The target is the SKP1 component POZ domain-containing protein of Marchantia polymorpha.

Target sequence: MDRKAADNNKTMDAEMKVNMVRLMSSDGEIFELEEEAASQSQAIKSLIETLGTDEPIQLPYVSRKILATMVRICKSKLESQNLLKRSNQKS

Starting nanobody, numbered sequentially along the chain: QVQLQESGGGLVQPGGSLRLSCAASGSIAGVIAFGWYRQPPGKQREWVATISDGGKPFYADSVKGRFAISRDNAKNTVYLQMNDLKPEDTAVYYCNAFELWKMSWGQGTQVTVSS

The two are predicted to dock like this:
Amino acid sequence: MDRKAADNNKTMDAEMKVNMVRLMSSDGEIFELEEEAASQSQAIKSLIETLGTDEPIQLPYVSRKILATMVRICKSKLESQNLLKRSNQKS
Amino acid sequence: QVQLQESGGGLVQPGGSLRLSCAASGSIAGVIAFGWYRQPPGKQREWVATISDGGKPFYADSVKGRFAISRDNAKNTVYLQMNDLKPEDTAVYYCNAFELWKMSWGQGTQVTVSS
């Protein structure tokens, strides 16, 4: 029942949203980020391609602190990539 | 580059046991965890077990208590002891090596649990 209403909103939201990935650390903490950002790590990209994104991708060998750092670096890599694209287009 | 070679798959009856091996070679100093994944027929690959470089094991709920992952550092080999096997354990089993920023996979070994 609730999913039917959410599905209607999902149709409208799909035009405005990016795909999100959930990663779970050894401590059980979940980090959510854009699939494009997560894919800056080839290891995570391989897991996304292998496991899909419907459930949190479990990384029980990665602590909360290490995973937070990975997520931060992934977002930074994506931002740098996007800045480089804008710079090349201006040139 | 890390190279991984699985072996030990085969046909086994329900309730039986099988031990998989994964020989690792190449530049393995950066590996922080080795793991086993499996791909049942017509399904996505799923996580089974992982062993960290410190030897700590982790298991999916579906195999906990039946499977045991271990490592022989002298041989650079990771094992998966599979006990009380069930038809739903039928899959291609893949070894992997996780280095945080990259992941290496073996070619897989078939495990079939059937009468």

All structures and binding effects described here are computed predictions, and none has been measured.

## Mutant 1

Q: What does L100K, in CDR3 of the starting nanobody, do to binding?

A: Predicted binding is reduced. L100 rests against the target's helical residues I66 and M70 and makes a backbone hydrogen bond to target S41. With lysine, the nanobody cannot be placed reliably, probably because a charged side chain suits this nonpolar patch poorly. The starting design remains the template, the best design so far and the basis for the next mutant.

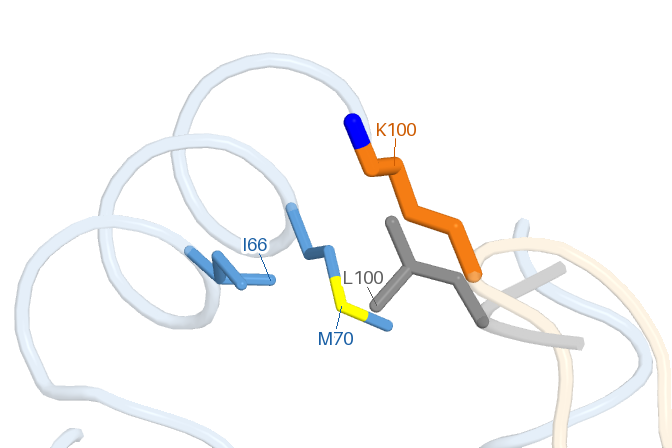
L100K beside target I66 and M70, with the old side chain gray, the new one orange and target residues blue. Here and below, any dashes link polar atoms that lie close in one sampled model; the text counts only contacts that most of the models share.

## Mutant 2

Q: How does the CDR3 replacement M103I fare?

A: It is predicted to stabilize the complex. Methionine lies against target A43 and L47. Isoleucine keeps both contacts, reaches target S46 and adds a backbone hydrogen bond to Q42, while binder F98 gains target L59. The stiffer, branched side chain may seat the loop better against this helix. M103I enters the template.

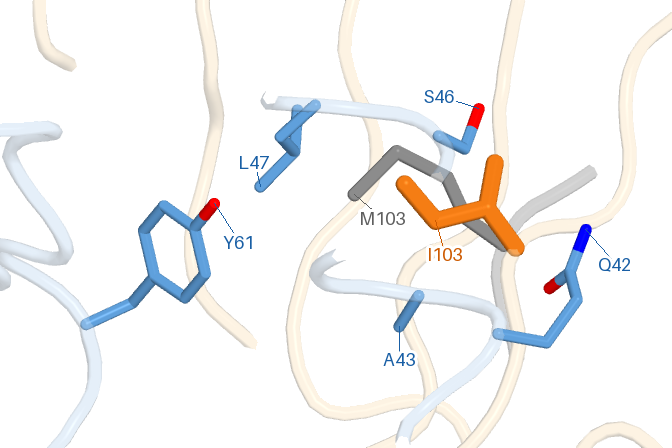
M103I with target Q42, A43, S46, L47 and Y61.

## Mutant 3

Q: F58W enlarges an aromatic side chain in CDR2. What follows?

A: Predicted binding is essentially unchanged. Phenylalanine touches target P60, whereas tryptophan touches both P60 and Y61, and binder F98 picks up target V62. The added contacts bring no clear benefit, so the template keeps F58.

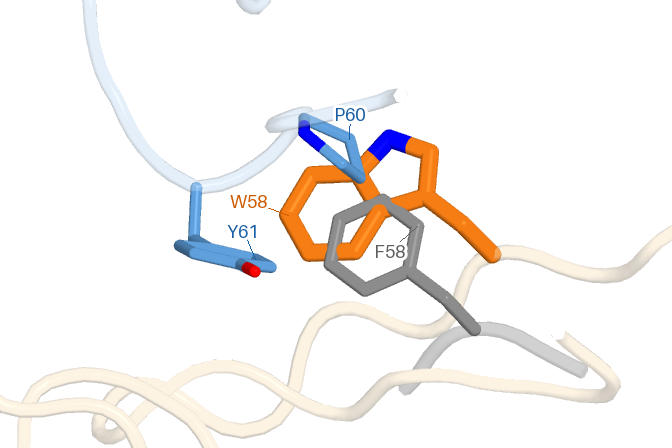
F58W next to target P60 and Y61.

## Mutant 4

Q: What is the effect of I32T in CDR1?

A: The mutant is expected to be a weaker binder. Isoleucine leans on target Y61, which the smaller, more polar threonine only grazes. Framework residues R45, W47 and W105 gain contacts, but in CDR3, F98 loses target L59, L100 loses I66 and W101 loses C74. This suggests that the nanobody shifts at the expense of CDR3. I32 stays.

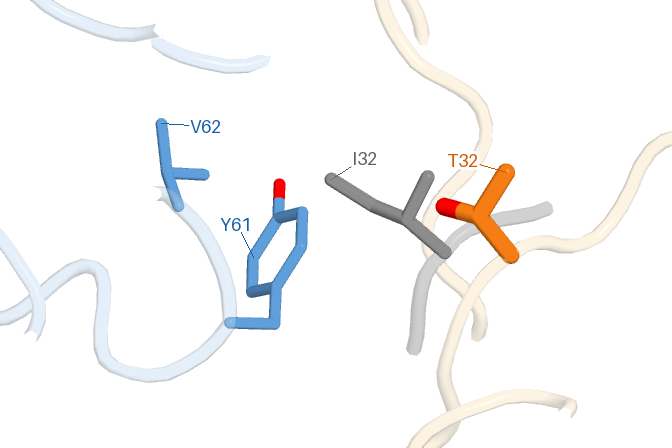
I32T near target Y61 and V62.

## Mutant 5

Q: What happens when CDR2 takes the replacement T50W?

A: Predicted binding is greatly improved. Threonine touches only target Y61, while tryptophan spreads over Q58, P60 and Y61 of the same loop. Binder S52 now meets Y61 too, and framework R45 forms a backbone-to-backbone hydrogen bond with the target's T50. Binder F58 loses P60, and F98 trades Y61 for V62. The gain may come from the broad ring, the adjustments around it, or both. The template now carries T50W and M103I.

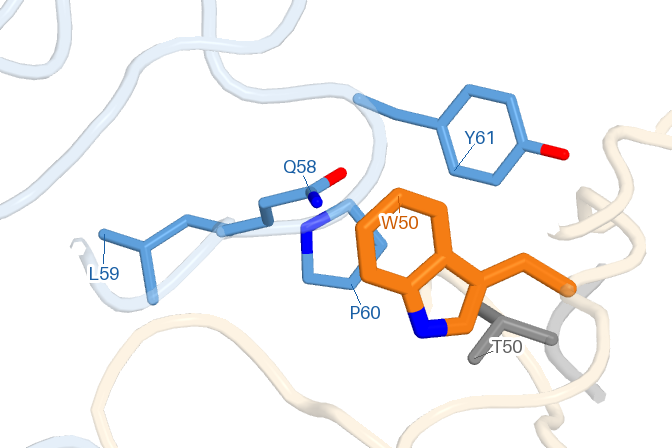
T50W against target Q58, L59, P60 and Y61.

## Mutant 6

Q: What comes of pairing S52D in CDR2 with I103G in CDR3?

A: The pair is predicted to destabilize the complex severely. In the template, S52 touches target Y61 and shares a backbone hydrogen bond with it, while I103 covers target A43 and L47. The mutant has no dependable binding arrangement. Charge beside Y61 and the loss of a nonpolar side chain could each hurt, but this mutant cannot separate them. Neither is kept.

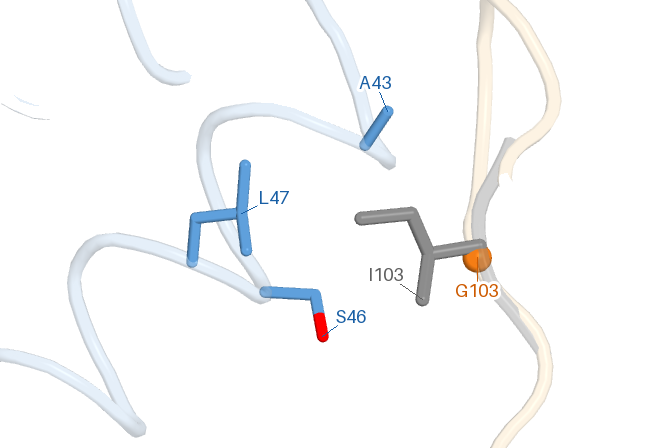
I103G laid onto the template's pose, with target A43, S46 and L47.

## Mutant 7

Q: K102D reverses a charge in CDR3. How does the complex respond?

A: Predicted binding is reduced. Lysine merely brushes target A43, and aspartate brushes Q42 and A43, so the contacts do not explain the loss. A longer-range electrostatic effect is possible. The template retains K102.

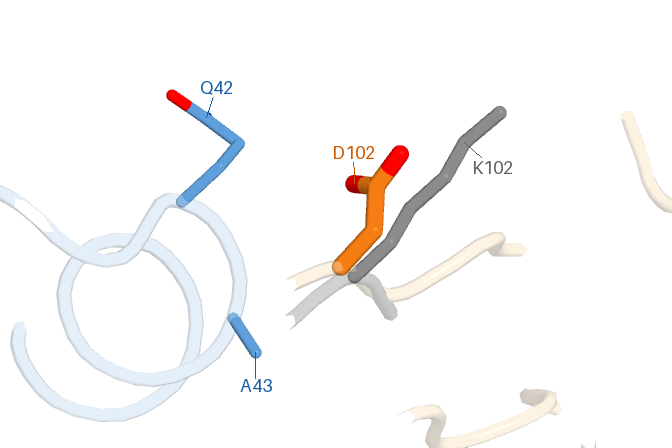
K102D beside target Q42 and A43.

## Mutant 8

Q: How do W50N in CDR2 and K102R in CDR3 perform together?

A: Predicted binding stays about the same. Asparagine holds target Y61 but gives up Q58 and P60, and arginine, like lysine, scarcely reaches the target. Binder S52 stops packing against Y61, yet F58 regains P60, F98 regains Y61, and framework Q44 hydrogen-bonds to the backbone of target T50. These gains, or the arginine, may offset the missing ring. The template is left as it is.

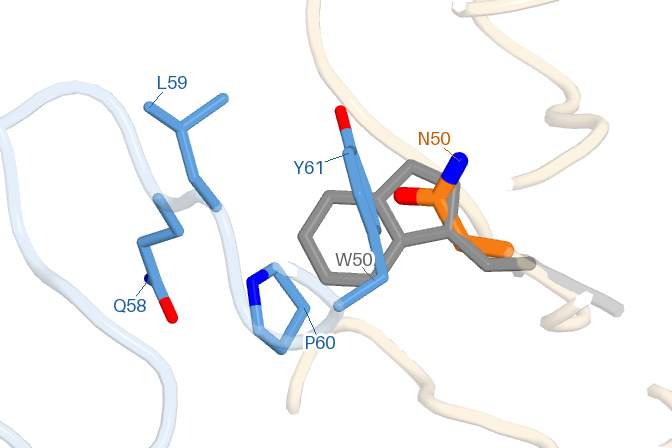
W50N with target Q58, L59, P60 and Y61.

## Mutant 9

Q: What does S52D do by itself?

A: This mutant is expected to be a much weaker binder. Serine's packing and backbone hydrogen bond with target Y61 disappear, and aspartate finds no lasting partner. The backbone bond between binder R45 and target T50 also goes. A larger, charged group seems to fit badly beside the tyrosine, which could be enough to account for mutant 6. S52 stays.

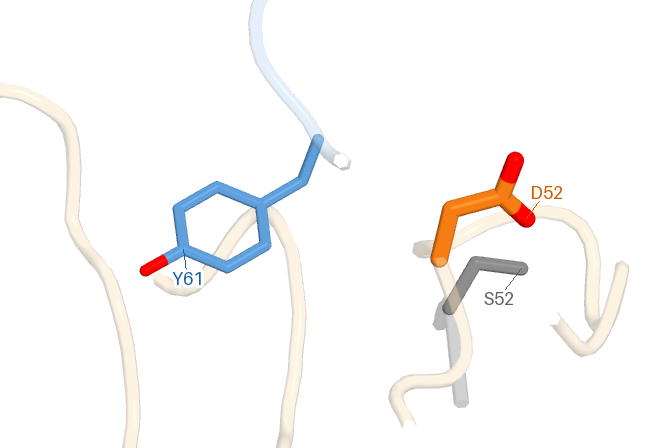
S52D next to target Y61.

## Mutant 10

Q: Two tryptophans are exchanged, by W50L in CDR2 and W101F in CDR3. What is the result?

A: Predicted binding is sharply reduced. Binder W50 covers target Q58, P60 and Y61, while W101 nestles among target S41, M70, I73 and C74 and bonds backbone to backbone with A43. No trustworthy placement emerges for the mutant. The smaller side chains may leave these surfaces underfilled, though the loss cannot be assigned to either replacement. Both tryptophans remain.

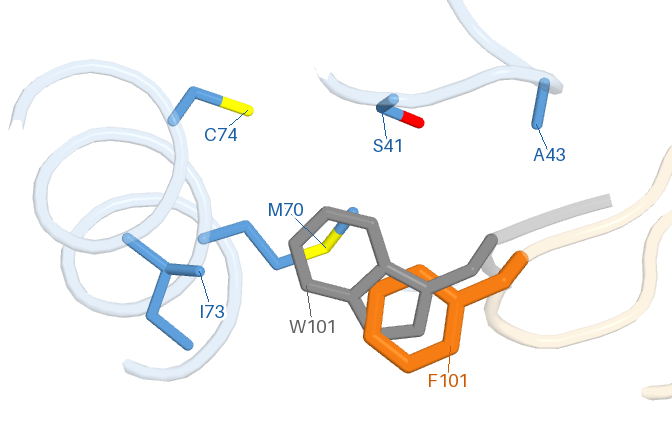
W101F among target S41, A43, M70, I73 and C74.

## Mutant 11

Q: How does I51N, in CDR2, affect binding?

A: It is predicted to destabilize the complex. Both side chains make only glancing contact with target Y61, so the interface offers no explanation. Isoleucine at this position commonly faces a nanobody's own core, and it may support the loop that presents W50 and S52. The template keeps I51.

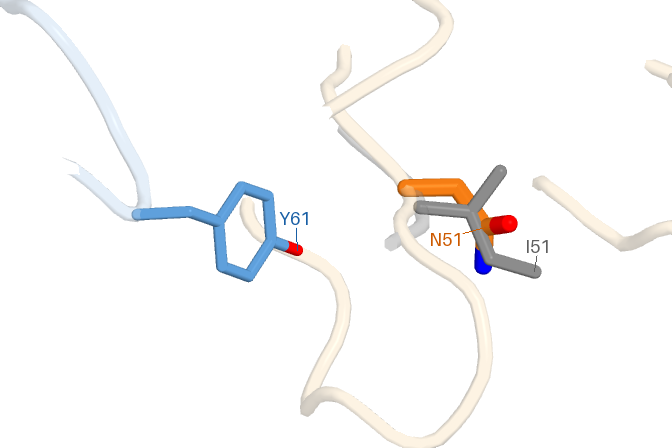
I51N near target Y61.

## Mutant 12

Q: W50T restores the original CDR2 residue, and K102G removes a CDR3 side chain. What do they do jointly?

A: A far weaker binder is expected. Threonine reaches only target Y61, leaving Q58 and P60, while glycine skims A43 as lysine does. Binder R45 loses its backbone bond to target T50, S52 its packing on Y61, and F98 its contact with V62. New contacts from binder Q44, F58 and F98 evidently do not compensate. The result fits a reversal of mutant 5, but mutant 8 tolerates losing the ring, so a more flexible CDR3 may contribute. Neither replacement is adopted.

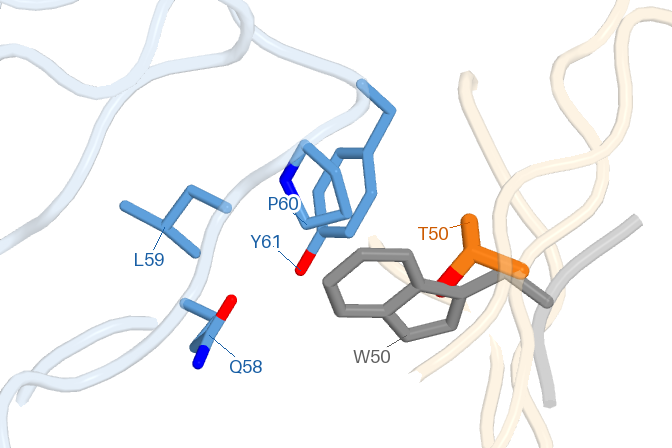
W50T against target Q58, L59, P60 and Y61.

## Mutant 13

Q: Two phenylalanines are exchanged, by F58M in CDR2 and F98N in CDR3. What is the result?

A: Predicted binding is improved. Methionine touches target Y61, just as F58 does in the template. F98 contacts target A43, P60 and V62, of which asparagine keeps only P60, and binder W101 loses target C74. The contacts therefore do not explain the gain, and neither replacement can be credited alone. Both join T50W and M103I in the template.

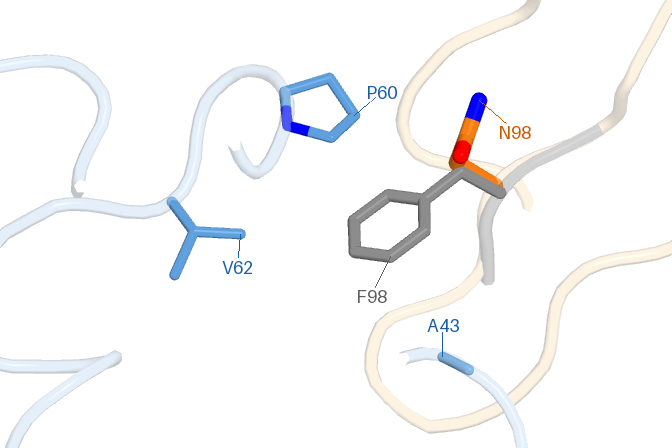
F98N with target A43, P60 and V62.

## Mutant 14

Q: What happens with I51W in CDR2 plus K102D in CDR3?

A: The combination is predicted to destabilize the complex. Binder position 51 loses its faint touch on target Y61, while position 102 still only skims Q42 and A43. Binder W50 loses target L59, and backbone hydrogen bonds vanish between binder R45 and target T50 and between binder K56 and target Y61. K102D is unfavorable in mutant 7, but either replacement could contribute here. The template stands.

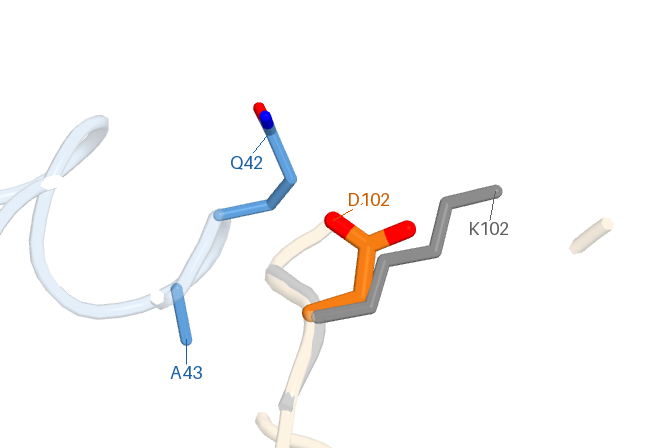
K102D near target Q42 and A43.

## Mutant 15

Q: And what does I51W do alone?

A: It is expected to give a weaker binder. Tryptophan makes no persistent target contact, whereas isoleucine grazes Y61. Binder I32 and N98 gain contacts with Y61, but A33 loses target P60, R45 loses L51 and W50 loses L59. Since both polar asparagine and bulky tryptophan fare worse, isoleucine's size and nonpolar character may help shape CDR2. I51 is retained.

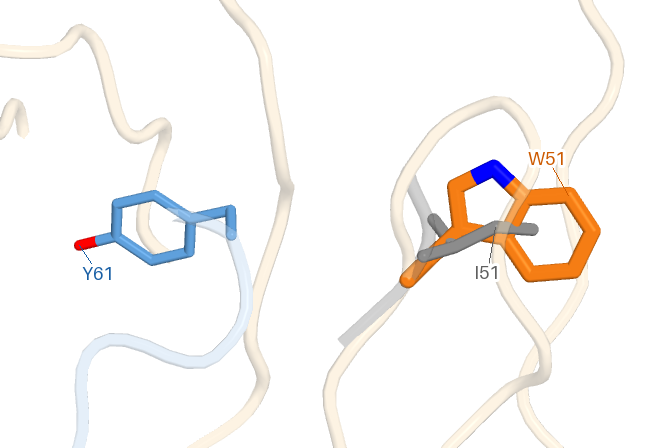
I51W beside target Y61.

## Mutant 16

Q: I103L exchanges a CDR3 residue for its isomer. What is the effect?

A: Predicted binding is greatly reduced. Isoleucine sits on target A43 and L47 and makes a backbone hydrogen bond to Q42, but with leucine the nanobody's position becomes uncertain. The two are similarly nonpolar, so shape is the likely cause. Isoleucine branches next to the backbone, unlike leucine or the original methionine. I103 stays.

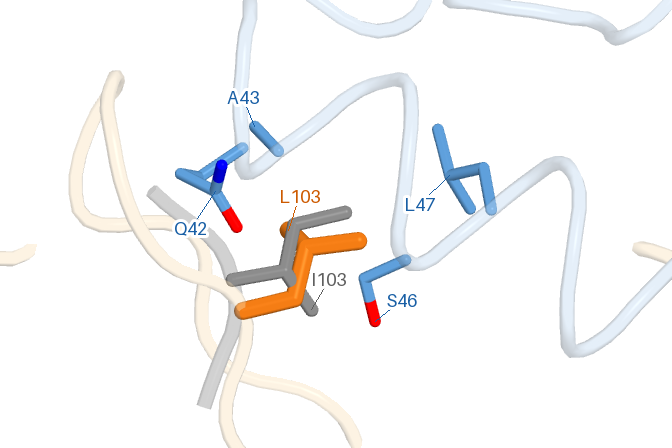
I103L with target Q42, A43, S46 and L47.

## What this target wants

The best design is mutant 13, carrying T50W, F58M, F98N and M103I. It is expected to be a much stronger binder than the starting nanobody, and its interface is predicted with confidence.

Final sequence: QVQLQESGGGLVQPGGSLRLSCAASGSIAGVIAFGWYRQPPGKQREWVAWISDGGKPMYADSVKGRFAISRDNAKNTVYLQMNDLKPEDTAVYYCNANELWKISWGQGTQVTVSS

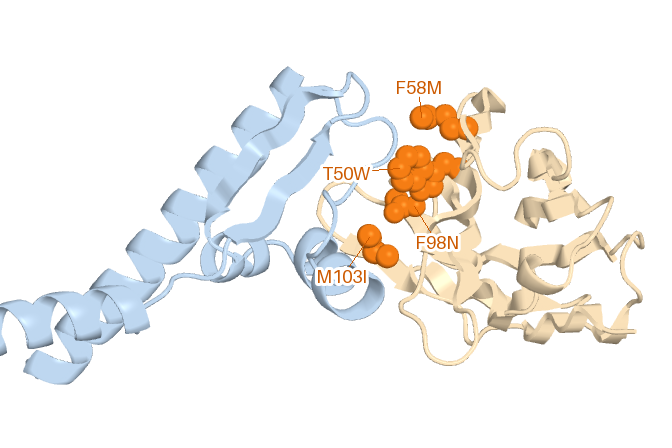
The final complex, with the target pale blue, the binder pale orange and side chains that differ from the start as orange spheres.

Around the target loop from Q58 to Y61, the predictions favor a broad tryptophan at binder position 50 and a small, neutral serine at 52, accompanied by A33 and the M58 and N98 pair. Asparagine at 50 is comparable in the one setting tried, alongside K102R.

Against the target helices, they favor nonpolar CDR3 side chains: L100 on I66 and M70, W101 on M70 and I73, and specifically isoleucine at 103 on A43 and L47. Framework R45 and W105 add hydrogen bonds to target T50 and S46, respectively.

In the binder, the predictions argue against lysine at 100, aspartate at 52 or 102, threonine at 32, leucine at 103, and shrinking W50 and W101 together. They also favor keeping I51, although it hardly meets the target. More contacts need not mean better predicted binding, and even an exchange between isomers can be costly.